# Minibinder design against an Alcanivorax profundi Sel1 repeat protein

The target is a Sel1 repeat family protein from Alcanivorax profundi, possibly a single domain of it.

Target sequence: MAGAADYKKHFIVANKVAKAEGEPWIDEYRTNTKDFERGKDPSAAIAEFNYLAFDGSVASSIRLCAIYAYGVESEVNPIAGLFWCGKAYEAGYKAAESIRRELFLKHWPEYEG

Starting binder sequence: MFEGYSKRERVVNLKTLVMALYEGFPANEKQEEVLREVKRRFGEKFRYSDFTDEQAEEILREI

Structure prediction before any mutation:
Amino acid sequence: MAGAADYKKHFIVANKVAKAEGEPWIDEYRTNTKDFERGKDPSAAIAEFNYLAFDGSVASSIRLCAIYAYGVESEVNPIAGLFWCGKAYEAGYKAAESIRRELFLKHWPEYEG
Amino acid sequence: MFEGYSKRERVVNLKTLVMALYEGFPANEKQEEVLREVKRRFGEKFRYSDFTDEQAEEILREI
């Protein structure tokens, strides 16, 4: 049960992780977060989170995990959600495991086991 | 598959798809065709860490 997809708690954690990571990503991360929250061009903001995550920003991978798993300003993208939640989990965000599991069971119910 | 997204989002979506498929995530036949084209064009031992935006744009023009 998604519990009304309370994705905002994951964004709060992502902000804390971004602050702890600091340079080189913190300035772009914060600017992009404001752009995303204002919603004028969420597609561009999501793409920027992807580039930050590819560059190594754990905070951005946490954002993308929630964005793609819950469809926040995007369609749900199960494969991208599984991927970025996996990266977030490997980097220490253990809550991503339950997000990944829920996403997988929803979209591949035949693999329940 | 990528229609309706900005150019930058299409690029990152393709790169993420290829990375996920390389790791063995389940995919439909259309997504598998994308992976086959990437391997055909850039080699069977291609690694997603080597996948540039320009290479992604080449693939996007083909699909």

All structures and binding changes here are predictions of a computational model, not experimental observations.

## 1. R8K + L21I

Both substitutions fall in the binder's first helix, where Arg8 forms a salt bridge with target Glu48 and rests against target Tyr51, while Leu21 has no persistent contact with the target.

The variant ranks worse, and the starting design remains the current lead. The model cannot place the variant with confidence, so its contacts are unknown and neither substitution can be singled out.

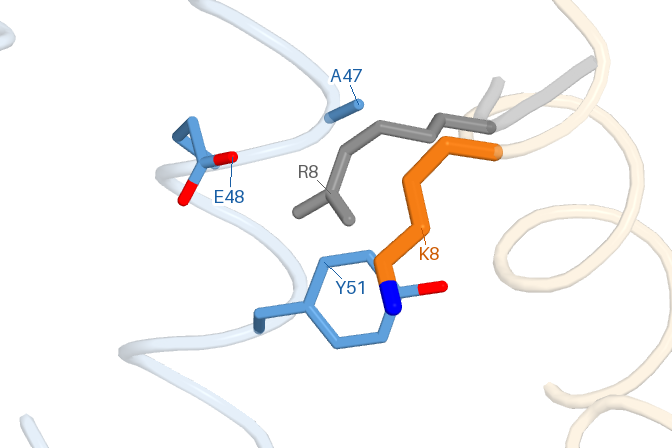
R8K near target Ala47, Glu48 and Tyr51, overlaid on the earlier design's pose, with the old side chain gray, the new one orange and target residues blue. The close-ups each come from a single predicted structure, whose polar contacts are dashed; the discussion ignores those that don't recur across predictions.

## 2. A20L + E23N

Further along the first helix, binder Ala20 lies against target Phe83, and binder Glu23 pairs with the charge of target Lys87.

The calculation disfavors this variant, and no reliable pose emerges. Leucine may crowd a spot suited to a methyl group, and neutral asparagine cannot form the salt bridge, so either could be responsible.

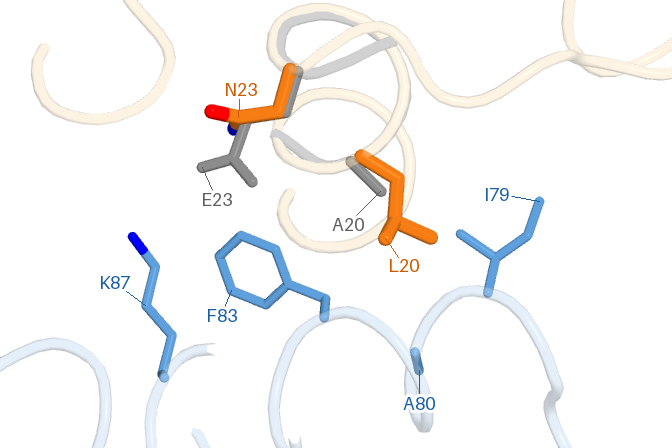
A20L + E23N overlaid on the earlier design's pose, with target Ile79, Ala80, Phe83 and Lys87.

## 3. R8K + R10K

Two arginines in the binder's first helix become lysines. Arg8 touches target Glu48 and Tyr51, while Arg10 has no lasting partner on the target.

The modelled interaction gets much stronger, and this variant becomes the current lead. Lys8 keeps the salt bridge to Glu48 and sits against target Ala47, Lys10 stays out of contact, and binder Thr16 gains a contact with target Trp84. The slimmer lysine may let the helix settle more closely, although neither substitution is tested alone. Since variant 1 also contains R8K, its setback probably reflects L21I or the absence of R10K.

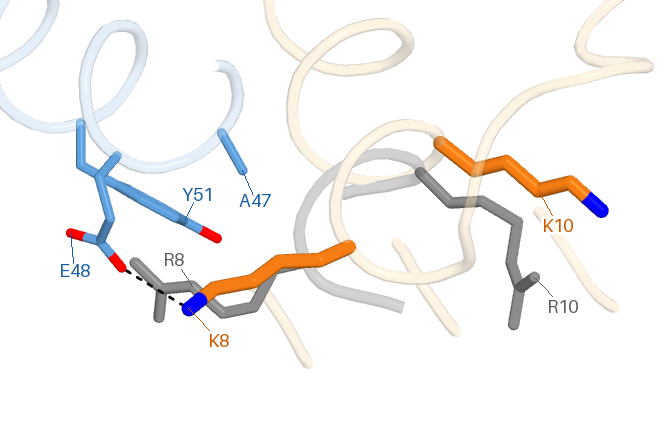
R8K + R10K, shown with target Ala47, Glu48 and Tyr51.

## 4. S49K + F51M

Binder Ser49 and Phe51 lie in the loop before the third helix, and neither engages the target consistently.

The variant ranks better, so both substitutions are carried forward. Lys49 and Met51 also make no stable target contact, leaving the gain unexplained by the interface. An effect on the loop's own conformation is possible.

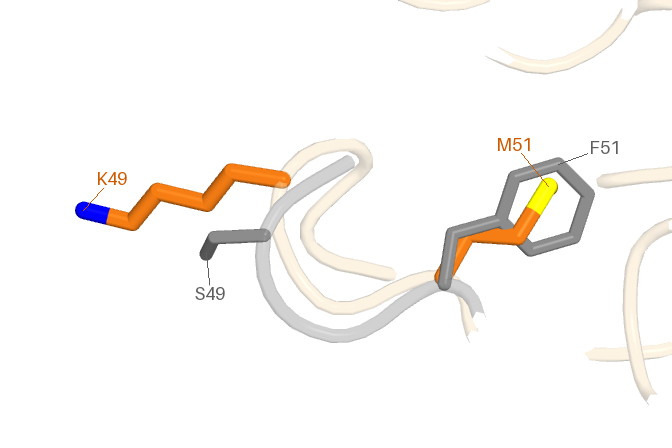
S49K + F51M, with no target residue near enough to be drawn.

## 5. K39E

This substitution reverses a charge in the binder's second helix, where Lys39 has no regular contact with the target.

The change is predicted to boost binding, and Glu39 joins the current lead. It finds no target partner either. The benefit may come from the binder's overall charge or from electrostatics within its fold, but the contacts do not say.

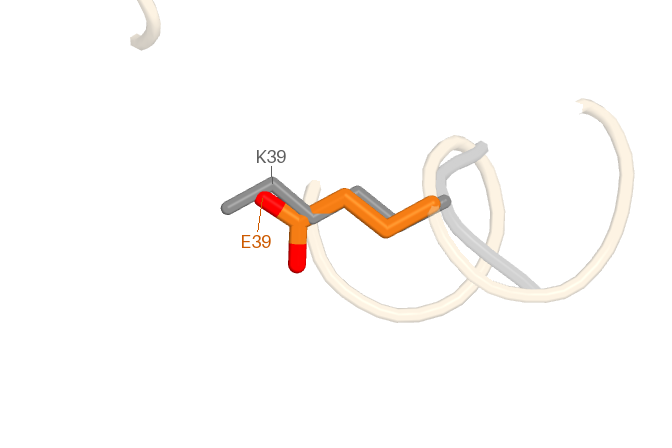
K39E, with no target residue within drawing range.

## 6. Y22K + E62L

Binder Tyr22 is in the first helix and binder Glu62 is near the end of the third. Neither holds a contact with the target.

This pair ranks worse than the current lead and is dropped. Lys22 and Leu62 likewise stay clear of the target, so the contacts offer no explanation.

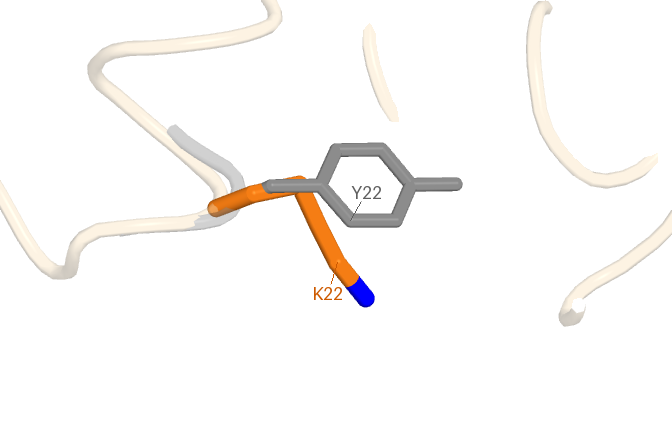
Y22K as it appears in variant 6, with no target residue close enough to show.

## 7. Y22K

Here the lysine substitution is made alone, again replacing a binder tyrosine that has no sustained target contact.

The calculation strongly disfavors it, although Lys22 does not engage the target. The aromatic ring may support the binder's own fold near the end of its main binding helix. The milder loss in variant 6 suggests that E62L partly offsets Y22K.

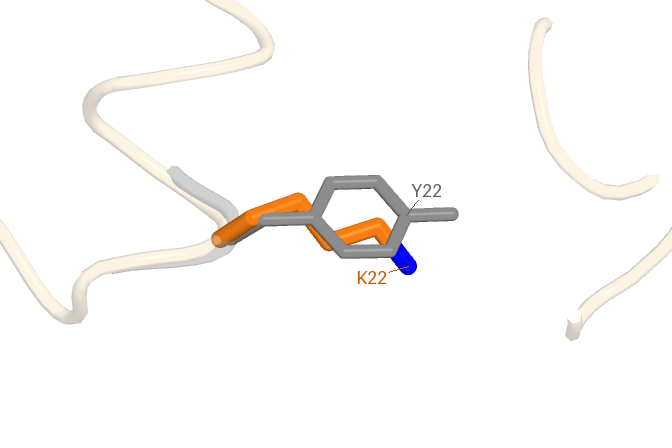
Y22K on its own, with no target residue near enough to appear.

## 8. V12L + P26V

Binder Val12, in the first helix, nestles among target Asn50, Tyr51 and Phe54. Binder Pro26, in the loop after that helix, leans on target Trp108.

The variant ranks far worse, and its position on the target is uncertain. Leucine may reach too far for the space that valine fills, while losing proline removes a ring that both restrains the loop and sits well against tryptophan. The two effects cannot be separated.

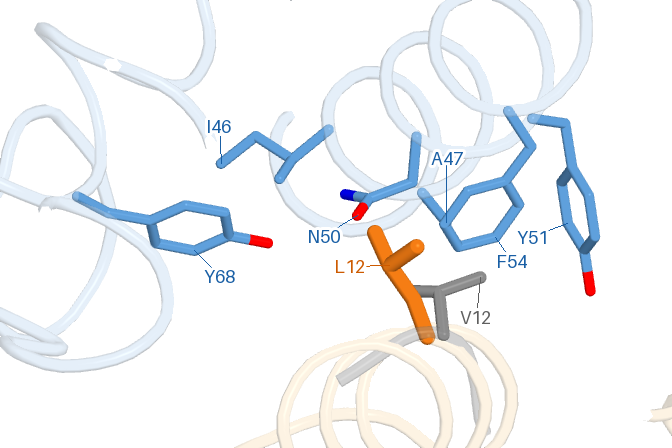
V12L overlaid on the earlier design's pose, among target Ile46, Ala47, Asn50, Tyr51, Phe54 and Tyr68.

## 9. F25Y + P26N

These neighbors share a binder loop. In the current lead, Phe25 covers target Ile79, Leu82 and Phe83, and Pro26 meets target Trp108.

The modelled interface deteriorates sharply, leaving no dependable pose. Both substitutions bring polar groups to a hydrophobic patch, and burying a hydroxyl or amide without a hydrogen-bond partner is a plausible cost.

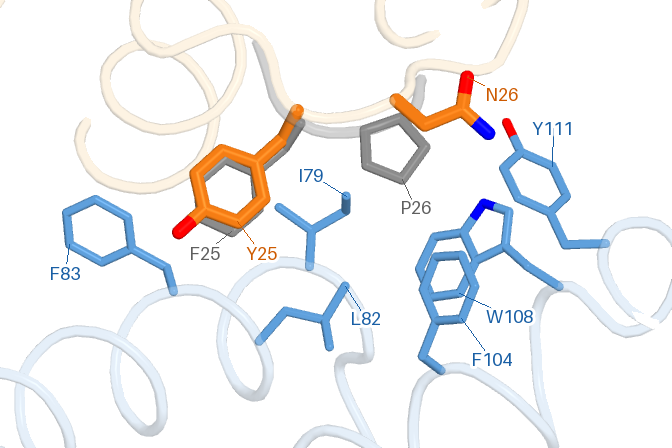
F25Y + P26N overlaid on the earlier design's pose, with target Ile79, Leu82, Phe83, Phe104, Trp108 and Tyr111.

## 10. Y5S + Q31F

In the current lead, Tyr5 in the binder's N-terminal loop hydrogen-bonds to target Asn77. Binder Gln31, in the second helix, only grazes target Ile79.

The pair is predicted to diminish binding greatly, and the model does not settle on a placement. Serine keeps a hydroxyl but is probably too short to reach Asn77 as tyrosine does. A bulky phenylalanine at the edge of the interface could also interfere.

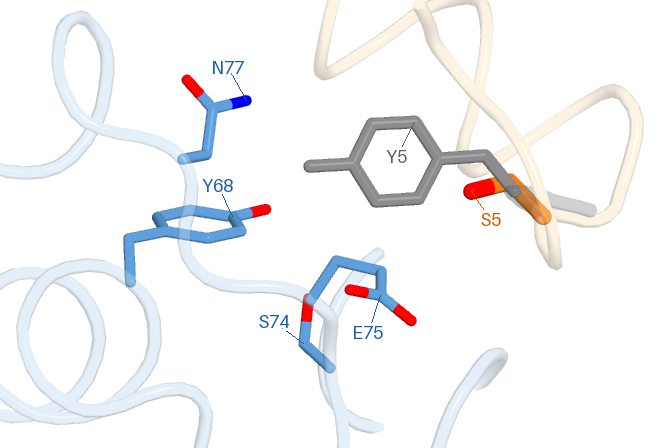
Y5S overlaid on the earlier design's pose, near target Tyr68, Ser74, Glu75 and Asn77.

## 11. N13L + P26R

Binder Asn13 makes a hydrogen bond from the first helix to target Tyr68, and binder Pro26 lies against target Trp108.

This variant ranks far below the current lead and has no trustworthy pose. Leucine is close to asparagine in size, but its side chain cannot hydrogen-bond. Arginine replaces the compact proline with a long, flexible, charged chain. Either change could loosen the fit.

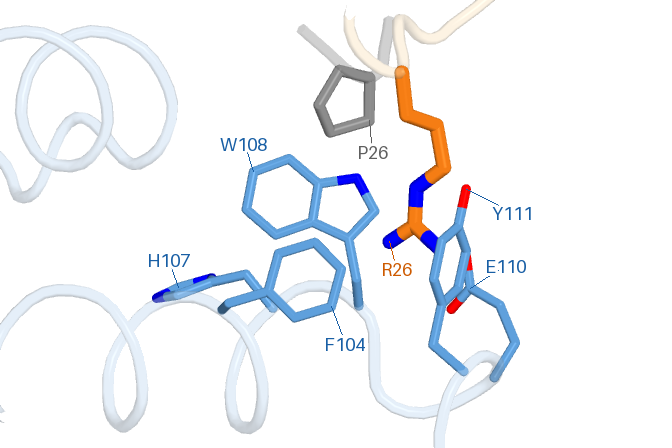
P26R overlaid on the earlier design's pose, beside target Phe104, His107, Trp108, Glu110 and Tyr111.

## 12. V12E + F25V

Two hydrophobic binder residues change: Val12, which contacts target Asn50, Tyr51 and Phe54, and Phe25, which contacts target Ile79, Leu82 and Phe83.

The modelled interaction becomes much weaker, and the new contacts cannot be read reliably. Glutamate would put a charge against aromatic rings, and valine would cover less of the patch beneath Phe25. Together with variants 8 and 9, this suggests that both positions are sensitive to size and polarity, though neither is changed alone.

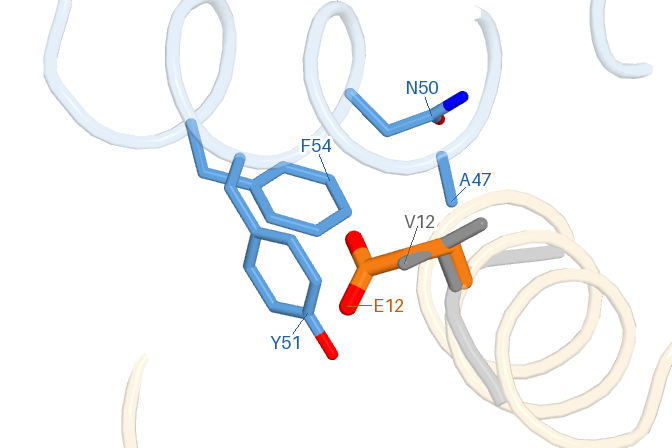
V12E overlaid on the earlier design's pose, with target Ala47, Asn50, Tyr51 and Phe54.

## 13. Y5R + N13H

This variant replaces binder Tyr5, which hydrogen-bonds to target Asn77, and binder Asn13, which hydrogen-bonds to target Tyr68.

It is heavily disfavored by the calculation. Arg5 forms a salt bridge with target Glu75 in place of the bond to Asn77, and His13 rests against Tyr68 without hydrogen-bonding to it. Binder Val12 also loses touch with target Phe54. The new salt bridge apparently does not repay these losses, perhaps because the original hydrogen bonds help position the helix.

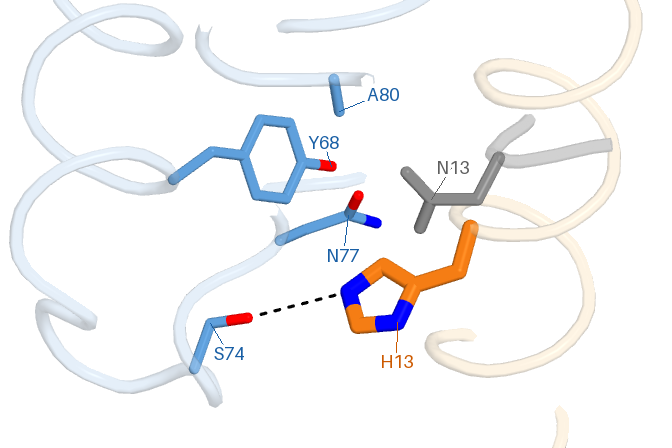
N13H with target Tyr68, Ser74, Asn77 and Ala80.

## 14. K8W + A20W

Tryptophan enters at two sites on the binder's first helix. In the current lead, Lys8 contacts target Ala47 and Tyr51 and forms a salt bridge with target Glu48, while Ala20 fits against target Ile79 and Phe83.

The variant ranks much worse, with no credible placement on the target. Trp8 gives up the charge that pairs with Glu48, and Trp20 is probably too large for its site. Crowding at position 20 would also fit the leucine result in variant 2.

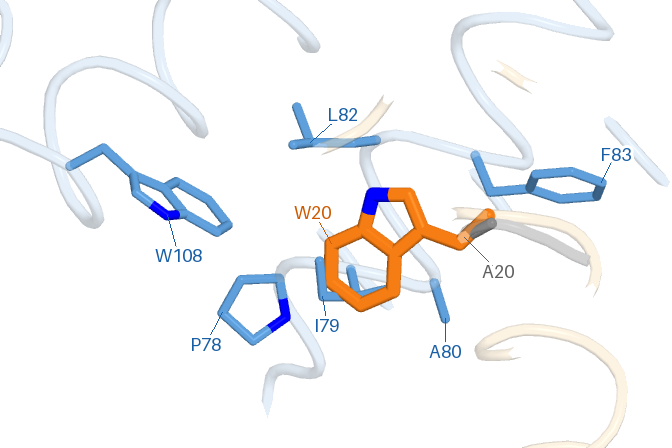
A20W overlaid on the earlier design's pose, among target Pro78, Ile79, Ala80, Leu82, Phe83 and Trp108.

## 15. E9D + A20P

Binder Glu9 lies against target Ser43 and hydrogen-bonds to it, and binder Ala20 touches target Ile79 and Phe83. Both belong to the first helix.

Predicted binding falls steeply, and the pose is left unresolved. Aspartate keeps the charge but may fall short of Ser43. Proline is small, but it lacks the backbone hydrogen a helix needs and may distort the main binding surface.

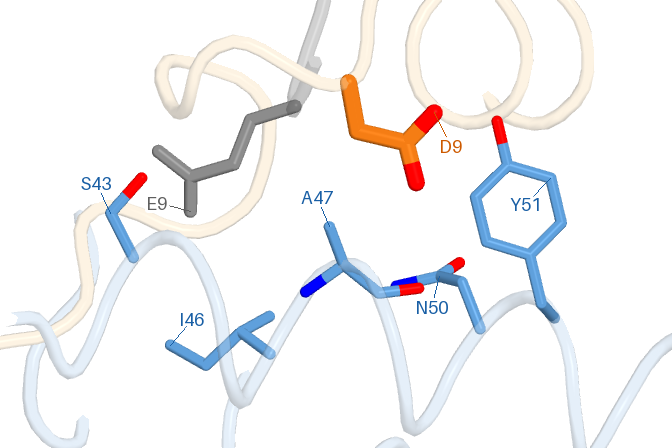
E9D overlaid on the earlier design's pose, near target Ser43, Ile46, Ala47, Asn50 and Tyr51.

## 16. M19V + D53L

Binder Met19, in the first helix, spans target Phe54 and Phe83. Binder Asp53, in the third, touches target Tyr51 and hydrogen-bonds to it.

The modelled interface deteriorates markedly. Val19 reaches only Phe83, and Leu53 stays against Tyr51 without the hydrogen bond. Elsewhere, binder Lys8, Val12 and Thr16 lose their contacts with target Ala47, Phe54 and Trp84, respectively. Losses spread along the first helix suggest that it sits less snugly, though either substitution could be the cause.

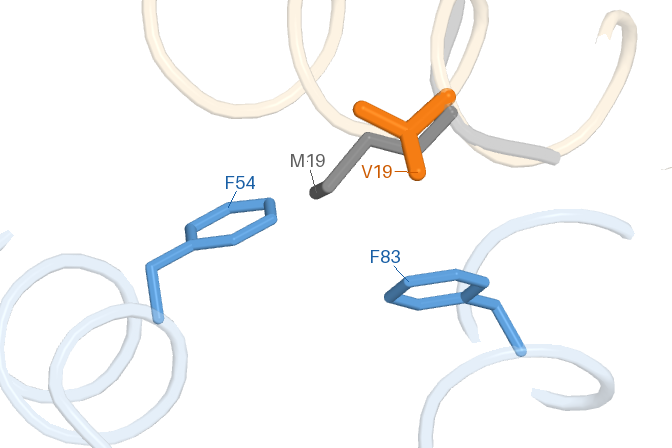
M19V with target Phe54 and Phe83.

## 17. N28D

Binder Asn28 lies in the loop between the first two helices and makes no enduring target contact.

The ranking is essentially unchanged, and the current lead keeps its asparagine. Asp28 also stays out of contact, which is consistent with a site that tolerates an added charge on a side chain of similar shape.

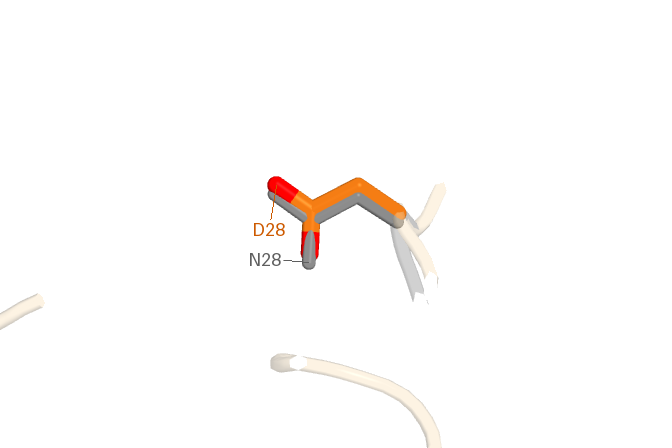
N28D, with no target residue close enough to be included.

## 18. Y5I + P26G

These binder loop residues flank the first helix, with Tyr5 hydrogen-bonded to target Asn77 and Pro26 against target Trp108.

The calculation disfavors the pair by a wide margin and yields no convincing pose. Isoleucine cannot make tyrosine's hydrogen bond, and glycine offers Trp108 no side chain while making the loop more flexible. Every variant that replaces Tyr5 or Pro26 ranks far worse, although each also carries a second substitution.

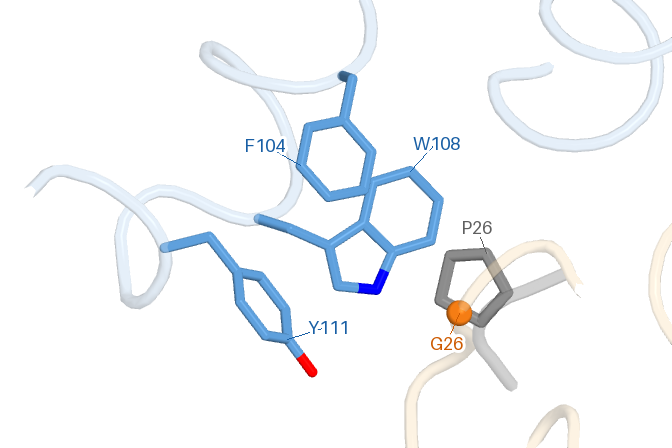
P26G with target Phe104, Trp108 and Tyr111.

## The resulting design

The best design overall is variant 5, which carries R8K + R10K + S49K + F51M + K39E. It ranks far better than the start, and its interface is predicted with confidence.

Final binder sequence: MFEGYSKKEKVVNLKTLVMALYEGFPANEKQEEVLREVERRFGEKFRYKDMTDEQAEEILREI

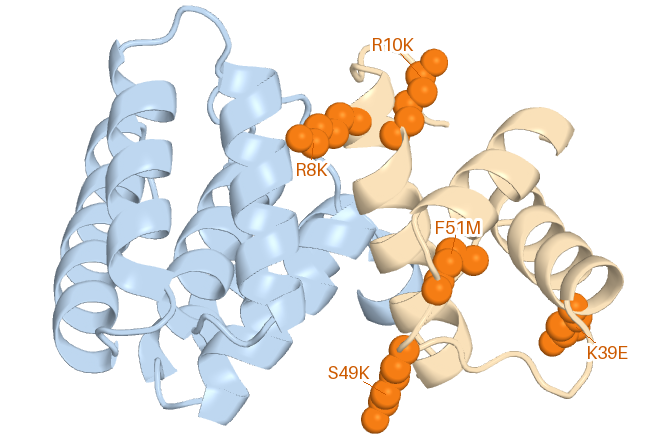
The whole final complex, with the target pale blue, the binder pale orange and the side chains that differ from the start as orange spheres.

## What the predictions favor

The predictions favor a binder whose first helix lays closely fitting side chains on the target's aromatic and aliphatic surface. Binder Val12 fits among target Asn50, Tyr51 and Phe54, binder Lys15 also lies against Phe54, and the long, flexible binder Met19 bridges target Phe54 and Phe83. Binder Thr16, Leu17 and the small Ala20 cover target Ile79, Ala80, Phe83 and Trp84. In the following loop, Phe25 supplies a nonpolar ring for target Ile79, Leu82 and Phe83, and Pro26 a rigid one for target Trp108.

Polar partners surround this core. Binder Lys8 and Glu23 complement the charges of target Glu48 and Lys87. Hydrogen bonds link binder Tyr5 to target Asn77, binder Ser6 and Glu9 to target Ser43, binder Asn13 to target Tyr68, and binder Asp53 to target Tyr51.

The favored variants keep this pattern, pairing Lys8 with Lys10 and otherwise changing binder positions 39, 49 and 51, outside the interface. Lack of contact does not guarantee tolerance, however, as Y22K shows. Most other evidence comes from paired substitutions and is less certain for any one position. It argues against bulk or charge at binder position 12, large residues or proline at 20, shortening Met19, replacing Phe25 or Pro26, and giving up the surrounding hydrogen bonds and salt bridges.